# Reading a nanobody interface, mutant by mutant

The target is a DUF6318 domain-containing protein from Kribbella.

Target sequence: MTPRNWLPAALAAALALTACGPGSPEAGRPNTAPPSVSTTPTGSATTPGATAPSGTTGSSPTRPQTAEGPSLSAGEAFIGYYVELMNYSYETGNPQALLAEADKGCLGCKGFAEYTRKVNAKNGGLTGDYKDRLTSVKEIFRGTDGKVGGSAALKSGVFQERTSPSAAPVSHDPGTGSMEFTLSARDGNWVMYEMQIKE

Starting nanobody (VHH), numbered sequentially rather than by an antibody scheme: ELQLVESGGGLVQAGGSLTVSCAASGDISRFYVMGWSRQAPGKERELVAEITNGGLTSYADTVKGRFTISRDNAKNTLYLQMNSLKPEDTAMYYCAAVRMSKFSGEVHWGQGTQVTVSG

Predicted structure:
Amino acid sequence: MTPRNWLPAALAAALALTACGPGSPEAGRPNTAPPSVSTTPTGSATTPGATAPSGTTGSSPTRPQTAEGPSLSAGEAFIGYYVELMNYSYETGNPQALLAEADKGCLGCKGFAEYTRKVNAKNGGLTGDYKDRLTSVKEIFRGTDGKVGGSAALKSGVFQERTSPSAAPVSHDPGTGSMEFTLSARDGNWVMYEMQIKE
Amino acid sequence: ELQLVESGGGLVQAGGSLTVSCAASGDISRFYVMGWSRQAPGKERELVAEITNGGLTSYADTVKGRFTISRDNAKNTLYLQMNSLKPEDTAMYYCAAVRMSKFSGEVHWGQGTQVTVSG
């Protein structure tokens, strides 16, 4: 185990360490994370028969009201919103909205953006069930510096990936991933300060 | 496991130049983004320069025109050439690399190299 120089990023990674407390594995999250508070209207299932129009391809998602403000519940809702921005980027190859909701120093966001510019559904780089579905947000909590950390479980189905026009397509089985995130406040709302995705 | 090791930091007079380097233990041609961030005591981390796998570069406004990022894939090394240095450029400089695929996107960091600009 190399401490991965969390130390230099440790001032920044102190932020990542605040996302992983001593009550968690050695990922450095705070041990006093509040319980996950789902104020995401996770299926106010009182809307029977609502059919999502397939027209979500036409414009980028916008921040829902539940993701406004600096509360932990708004942070959880923001993660759902950010996954929608990730899916829009996969579909269109245009990560502009995803980057607009990120801190300028979010390298995970920039890497994701660069990936989707090159590999997306519009250019034939992704086909099949490539979109990420958010299945849970876990251990969302506020660190001592006011940033919020946690993890989000993501799932996809079977899809094919072509990493360049000349690449042979690669088929991927249904997969799961974990998005580890840190949120910071900007103008009273959460933005993605840093993220990583692990299988 | 990928290792990123910075070197080339040191003390330099204001107006001077310095190159910092980041040697990777693995093939850097596979990273979608690499970059340099810096952090001064008591300040937030600042991404100062980035370079994509295709060679597209971007810079923070605070360093634009003075700093140049480059990469040498054959040597697995990332560089930051810093010219016209100012005391406010004093910071620990960290190399970072982003490996990204569907469901895998880790940010790797080096240990940092100190740059101190006097005067």
């Amino acid at each position: 185990m190399t401490p991965r120089n969390w130390l230099p990023a440790a001032l920044a990674a102190a932020l990542a360490l605040t996302a992983c407390g001593p009550g968690s594995p050695e990922a450095g999250r705070p041990n006093t994370a509040p319980p996950s508070v789902s104020t995401t209207p996770t299926g106010s299932a009182t809307t029977p028969g609502a059919t999502a129009p397939s027209g979500t391809t036409g414009s980028s998602p916008t921040r829902p009201q539940t993701a406004e403000g600096p509360s932990l519940s708004a942070g959880e809702a923001f993660i759902g919103y950010y996954v929608e921005l990730m899916n829009y980027s996969y579909e269109t190859g245009n990560p502009q909205a995803l980057l607009a909701e990120a801190d300028k120093g979010c390298l995970g966001c920039k890497g994701f953006a660069e990936y989707t510019r090159k590999v997306n559904a519009k250019n034939g780089g992704l086909t099949g069930d490539y979109k990420d579905r958010l299945t849970s947000v876990k251990e969302i909590f506020r660190g001592t510096d006011g940033k919020v950390g946690g993890s989000a479980a993501l799932k996809s189905g079977v899809f094919q990936e072509r990493t360049s026009p000349s690449a042979a397509p690669v088929s991927h089985d249904p997969g799961t991933g974990s998005m580890e995130f840190t949120l910071s406040a900007r103008d009273g709302n959460w933005v993605m300060y840093e993220m990583q995705i692990k299988e | 496991e990928l290792q990123l090791v910075e070197s080339g930091g040191g003390l330099v007079q204001a107006g001077g130049s310095l190159t910092v380097s980041c040697a990777a233990s693995g093939d850097i041609s596979r990273f979608y983004v690499m970059g340099w961030s810096r952090q001064a005591p008591g300040k937030e981390r600042e991404l100062v320069a980035e370079i994509t796998n295709g060679g597209l570069t971007s810079y923070a406004d605070t360093v634009k025109g003075r700093f140049t990022i480059s990469r040498d894939n054959a040597k697995n090394t990332l560089y930051l050439q810093m010219n016209s240095l100012k005391p406010e450029d004093t910071a620990m400089y960290y190399c970072a690399a982003v490996r990204m695929s569907k469901f895998s996107g880790e940010v790797h960091w080096g240990q940092g190299t100190q740059v101190t600009v006097s005067g």

Every structure here is a computer model, and every binding outcome is predicted from such models rather than measured.

## 1. K102F

What happens when K102F puts an aromatic ring in place of a lysine in the binder's CDR3?

Prediction: The mutant is far inferior by the score to the starting design, which remains the running best. Binder K102 lies against target Y90, Y130 and F159, hydrogen-bonds to the Y130 backbone and forms a salt bridge with D132. Phenylalanine makes neither polar interaction and only grazes the site. The pose shifts, and binder Y32 and T52 lose contact with target K118 and E114, respectively. Aromatic as this site is, it seems to need the lysine's charged tip.

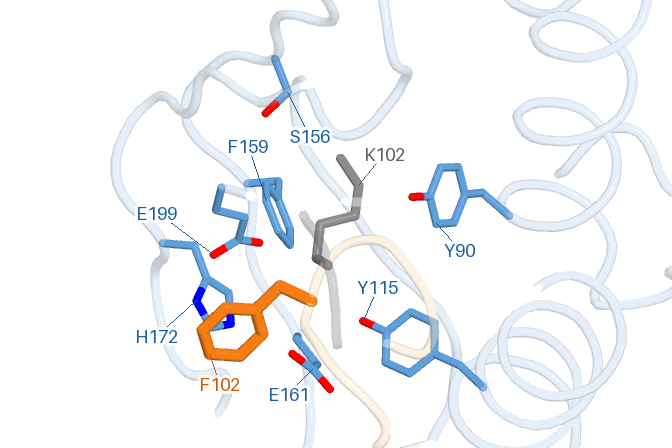
K102F, with the old side chain in gray, the new one in orange, and target residues including Y90, Y115, F159 and E161 in blue. Throughout, dashed lines are the polar contacts of just the one model drawn; the text goes by what most predictions agree on, which may be fewer bonds.

## 2. E106D

Does it matter if E106D shortens an acidic side chain in CDR3?

Prediction: The two designs are about level by the score, so the running best keeps E106. Glutamate rests against target K198, while aspartate only brushes Q196, I197 and K198. That packing appears to contribute little.

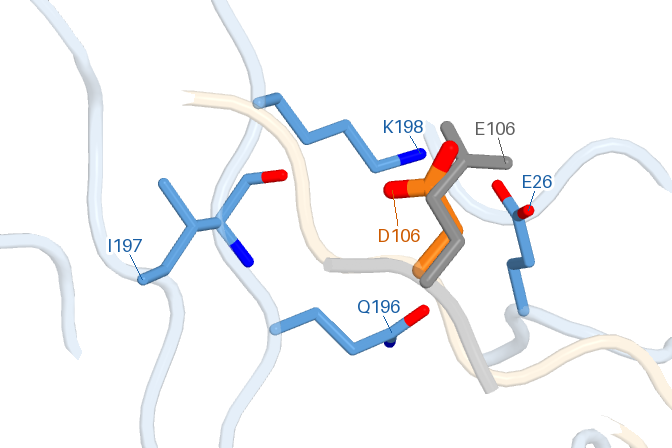
E106D beside target Q196, I197 and K198.

## 3. K102W and V107Q

How does CDR3 respond to a bulky ring from K102W together with a polar amide from V107Q?

Prediction: By the score, this pair is far inferior to the running best and is dropped. The mutant cannot be placed reliably on the target, so its contacts are unknown. It gives up the lysine that pairs with target D132 and the valine that sits against target L107 and Q196. Either loss, or both, could be responsible.

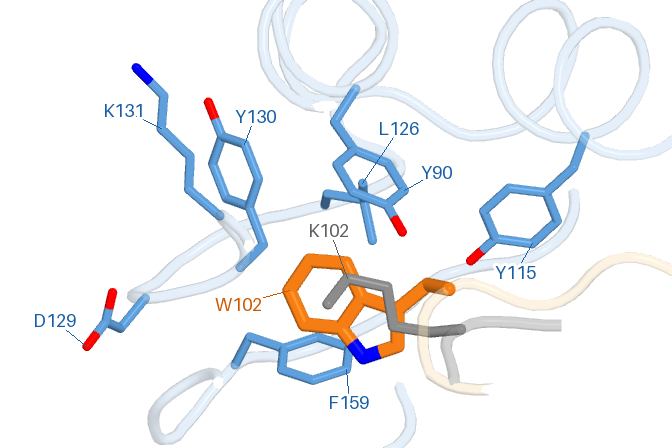
K102W, laid onto the earlier design's pose, among target residues including Y90, Y115, Y130 and F159.

## 4. K102L and V107H

What if the same binder positions take an aliphatic chain and a small polar ring, as K102L and V107H?

Prediction: The result is again far inferior by the score, and the running best stands. No dependable pose emerges. Leucine can mimic the hydrocarbon part of lysine but offers no charge to target D132, which fits the result for K102F. The histidine's share of the damage cannot be separated out.

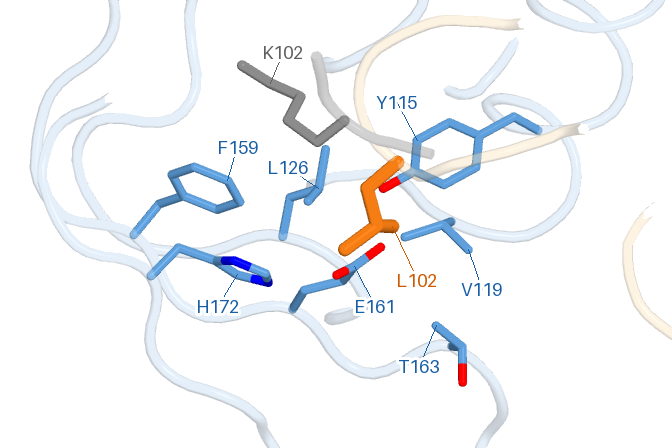
K102L, superimposed on the earlier design's pose, near target Y115, L126, F159 and E161.

## 5. V33I

In CDR1, V33I adds a single carbon. What does that change?

Prediction: The score is essentially unchanged, and V33 stays. Valine touches target K110, and isoleucine reaches G111 as well, with a shift in pose. There seems to be room beside this target helix, but an added contact need not bring an advantage.

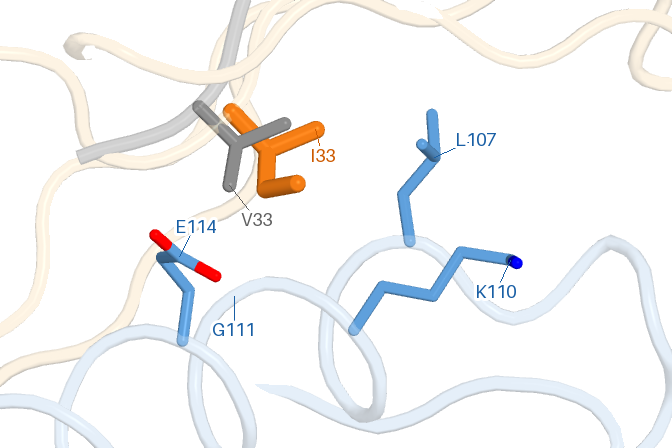
V33I next to target L107, K110, G111 and E114.

## 6. V98W

What comes of V98W, which greatly enlarges a hydrophobic side chain near the base of CDR3?

Prediction: This mutant proves far inferior by the score and is set aside. Binder V98 nestles against target L107 and G111, whereas the tryptophan mutant has no trustworthy pose. Glycine lets a partner come very close to a helix backbone, so a large ring here probably prevents that close approach.

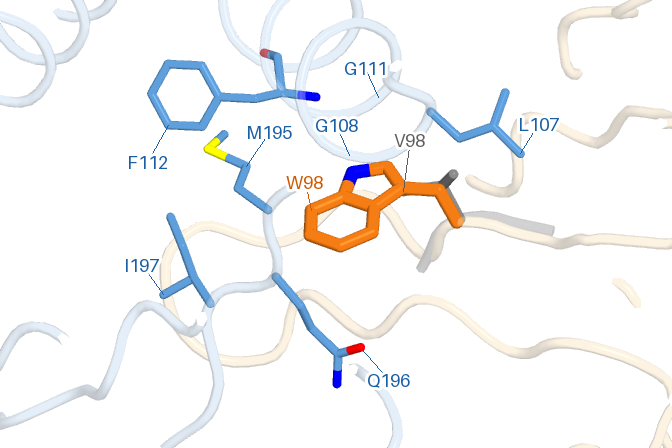
V98W with target residues including L107, G108, G111 and F112.

## 7. M100T

How does the design fare when M100T trades a long, flexible CDR3 side chain for a short, polar one?

Prediction: It roughly ties with the running best by the score, and M100 is retained. Methionine covers target G111, F112 and Y115. Threonine loses F112 but keeps the others and adds a hydrogen bond to the G111 backbone. The new bond may offset the lost packing.

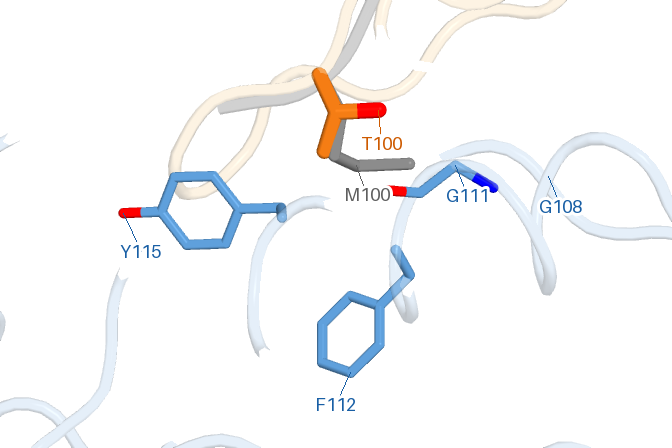
M100T alongside target G108, G111, F112 and Y115.

## 8. K102Y

Tyrosine combines a ring with a hydrogen-bonding hydroxyl. What does K102Y do in CDR3?

Prediction: It leaves the design far inferior by the score, so the lysine stays. The pose is too uncertain to read contacts from. A hydroxyl cannot replace the salt bridge to target D132, and every mutant lacking K102 fares badly, which suggests that the site favors a slender chain ending in a positive charge.

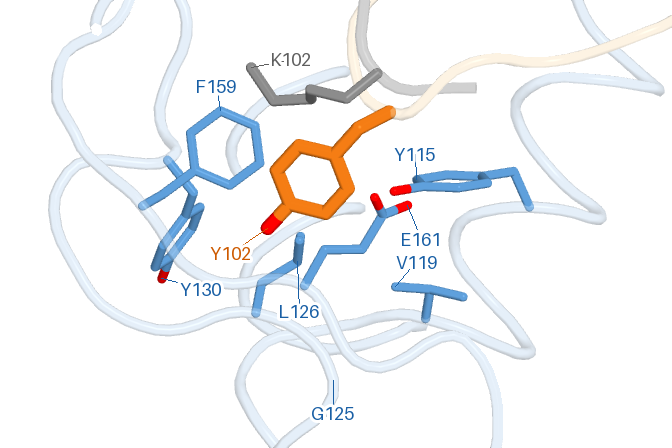
K102Y, placed on the earlier design's pose, near target Y115, L126, Y130 and F159.

## 9. T52R

Binder T52, in CDR2, rests against target E114. What follows when T52R brings a positive charge there?

Prediction: The mutant is inferior by the score and is not kept. Arginine preserves the contact with E114 and adds a salt bridge to it, but also comes close to target R117. Repulsion from that neighbor may outweigh the attraction. A new charge has to suit all of its surroundings.

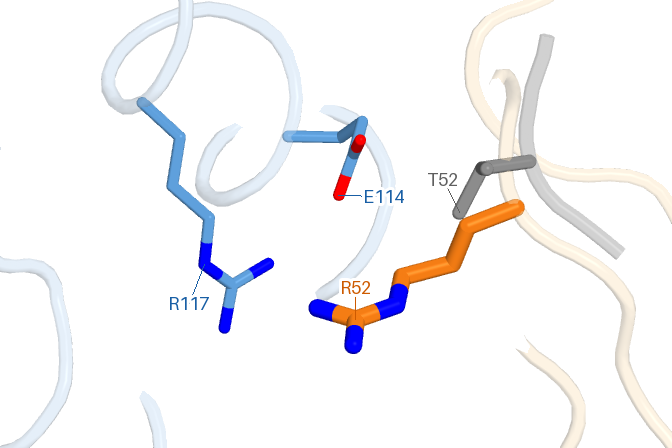
T52R with target E114 and R117.

## 10. V98I

What is the effect of V98I, a small increase in size at the base of CDR3?

Prediction: By the score, isoleucine is inferior, and valine remains. Both touch target L107 and G111, but in the mutant, binder Y32 loses its contact with target K118. Taken with V98W, this suggests a tight space where extra bulk disturbs the fit further along the helix.

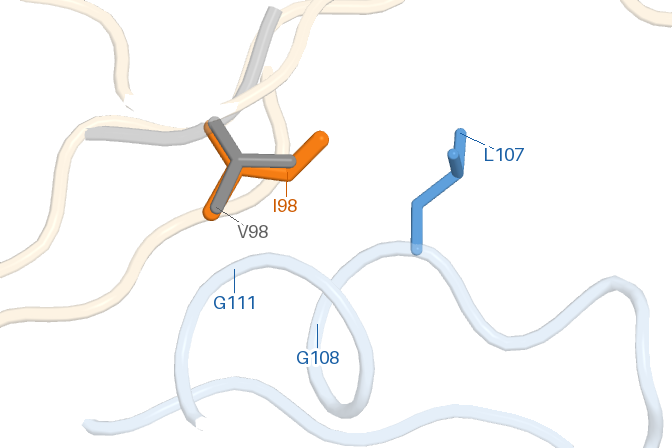
V98I against target L107, G108 and G111.

## 11. Y32N and M100L

How do Y32N in CDR1 and M100L in CDR3, both facing the same target helix, work together?

Prediction: The combination is inferior to the running best by the score, and neither mutation is carried forward. Binder Y32 spans target E114, Y115 and K118, while the smaller asparagine meets G111 and E114. Leucine at binder position 100 keeps target Y115 but lets go of G111 and F112. Thinner coverage of the helix is a plausible cause, though the blame cannot be assigned to either mutation.

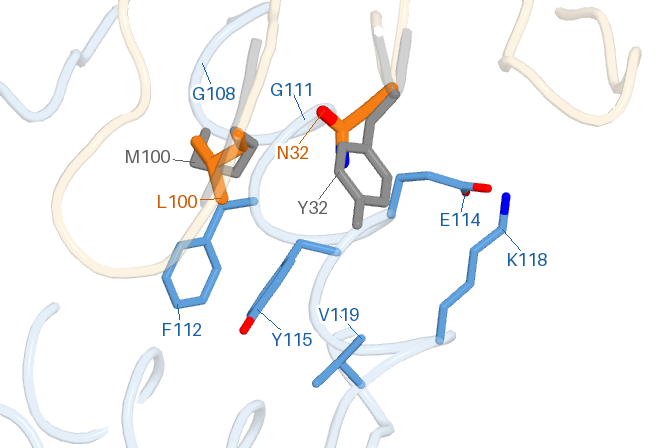
Y32N and M100L with target residues including G111, F112, E114, Y115 and K118.

## 12. Y32F

Y32F removes only a hydroxyl from CDR1. How much difference does that make?

Prediction: A large one: the mutant is far inferior by the score, and Y32 stays. Phenylalanine holds on to target Y115 but loses E114 and K118. The pose shifts, and binder framework residue L47 parts from target G105. The hydroxyl may help seat the ring between charged neighbors, so even a conservative mutation can move the whole interface.

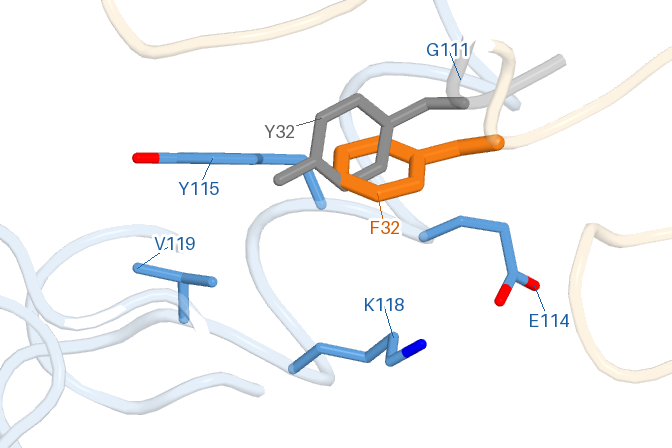
Y32F near target E114, Y115 and K118.

## 13. E106R

What happens when E106R reverses a charge in CDR3, next to target K198?

Prediction: This mutant is superior by the score and becomes the running best. Where glutamate lay against target K198, arginine only skims Q196, I197 and K198, and the pose shifts. These contacts do not explain the gain, and charge alone would argue for glutamate. As with E106D, close packing on K198 looks dispensable.

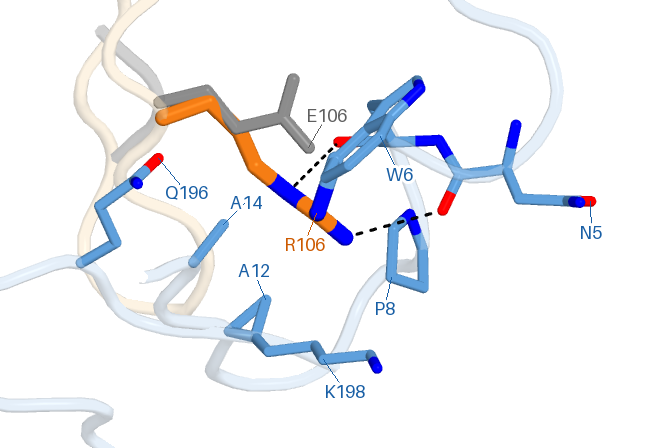
E106R with target residues including N5, W6, Q196 and K198.

## 14. F103I

With E106R in place, what does F103I do by exchanging a CDR3 ring for a smaller, branched side chain?

Prediction: Superior by the score, the mutant takes over as the running best. In the E106R design, binder F103 touches target F159, H172 and G175, while isoleucine meets H172 and E199. The pose shifts again: binder K102 gains contact with target L126 and a backbone hydrogen bond to Y115, and binder V33 reaches target G111. The salt bridge from binder R45 to target E194 is lost. The benefit may come from letting neighboring K102 settle more fully into its site.

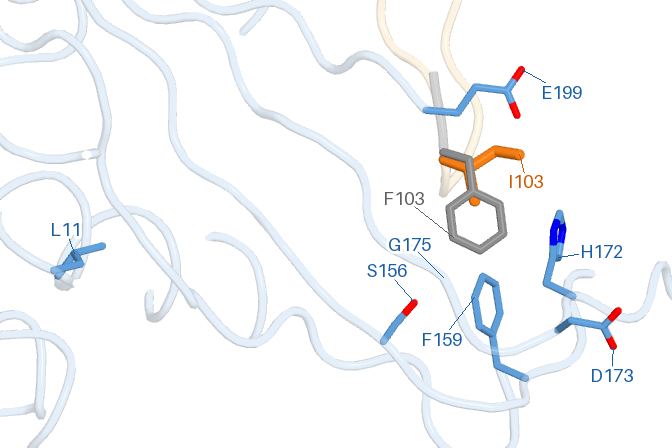
F103I among target F159, H172, G175 and E199.

## 15. I103T and G105L

What results when I103T makes that same position polar and G105L gives the binder's nearby CDR3 glycine a hydrophobic side chain?

Prediction: The pair is superior by the score, and both mutations enter the running best. Threonine gives up target H172 but stays against E199 and hydrogen-bonds to it. Leucine keeps the glycine's backbone hydrogen bond with target I197 and adds packing on G108, M195, Q196 and I197. Binder R45 regains its salt bridge with target E194, while binder M100 loses target G111. A polar partner for E199 and fuller coverage of the target strand could both help, but neither mutation is tested alone.

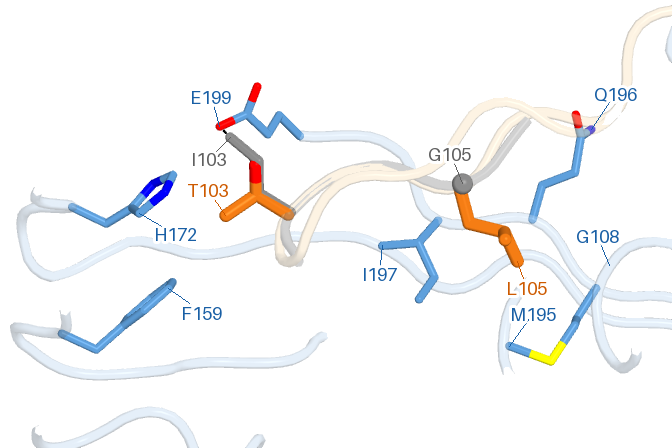
I103T and G105L with target residues including G108, M195, Q196, I197 and E199.

## The resulting design and its lessons

The best design overall carries F103T, G105L and E106R. It is far superior to the start by the score, and its interface is predicted with confidence.

Final sequence: ELQLVESGGGLVQAGGSLTVSCAASGDISRFYVMGWSRQAPGKERELVAEITNGGLTSYADTVKGRFTISRDNAKNTLYLQMNSLKPEDTAMYYCAAVRMSKTSLRVHWGQGTQVTVSG

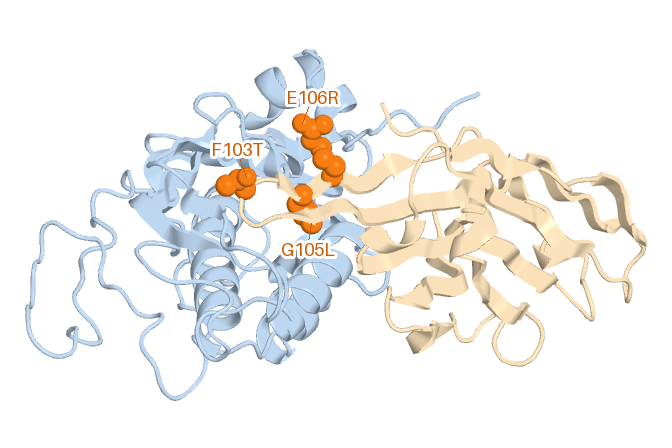
The whole final complex, with the target in pale blue, the binder in pale orange, and the side chains changed by F103T, G105L and E106R as orange spheres.

The predictions favor a binder anchored by K102, whose chain lies among target Y90, Y130 and F159 and whose charge meets D132. Against the target helix, they favor tyrosine at binder position 32, a compact valine at 98 and threonine over arginine at 52. Position 33 tolerates isoleucine, and position 100 tolerates threonine. Binder E44, R45 and E50 form modelled salt bridges with target K147, E194 and K110, although no mutant tests them.

The predicted gains lie where CDR3 runs beside target M195 to E199. Here the favored binder has a side chain smaller than phenylalanine at 103, best as threonine combined with leucine at 105, and has arginine at 106. It also keeps the backbone hydrogen bonds from positions 105 and 107 to the target strand. The changes to avoid, by these predictions, are an uncharged replacement for K102, extra bulk at 98, loss of the Y32 hydroxyl and a positive charge close to target R117.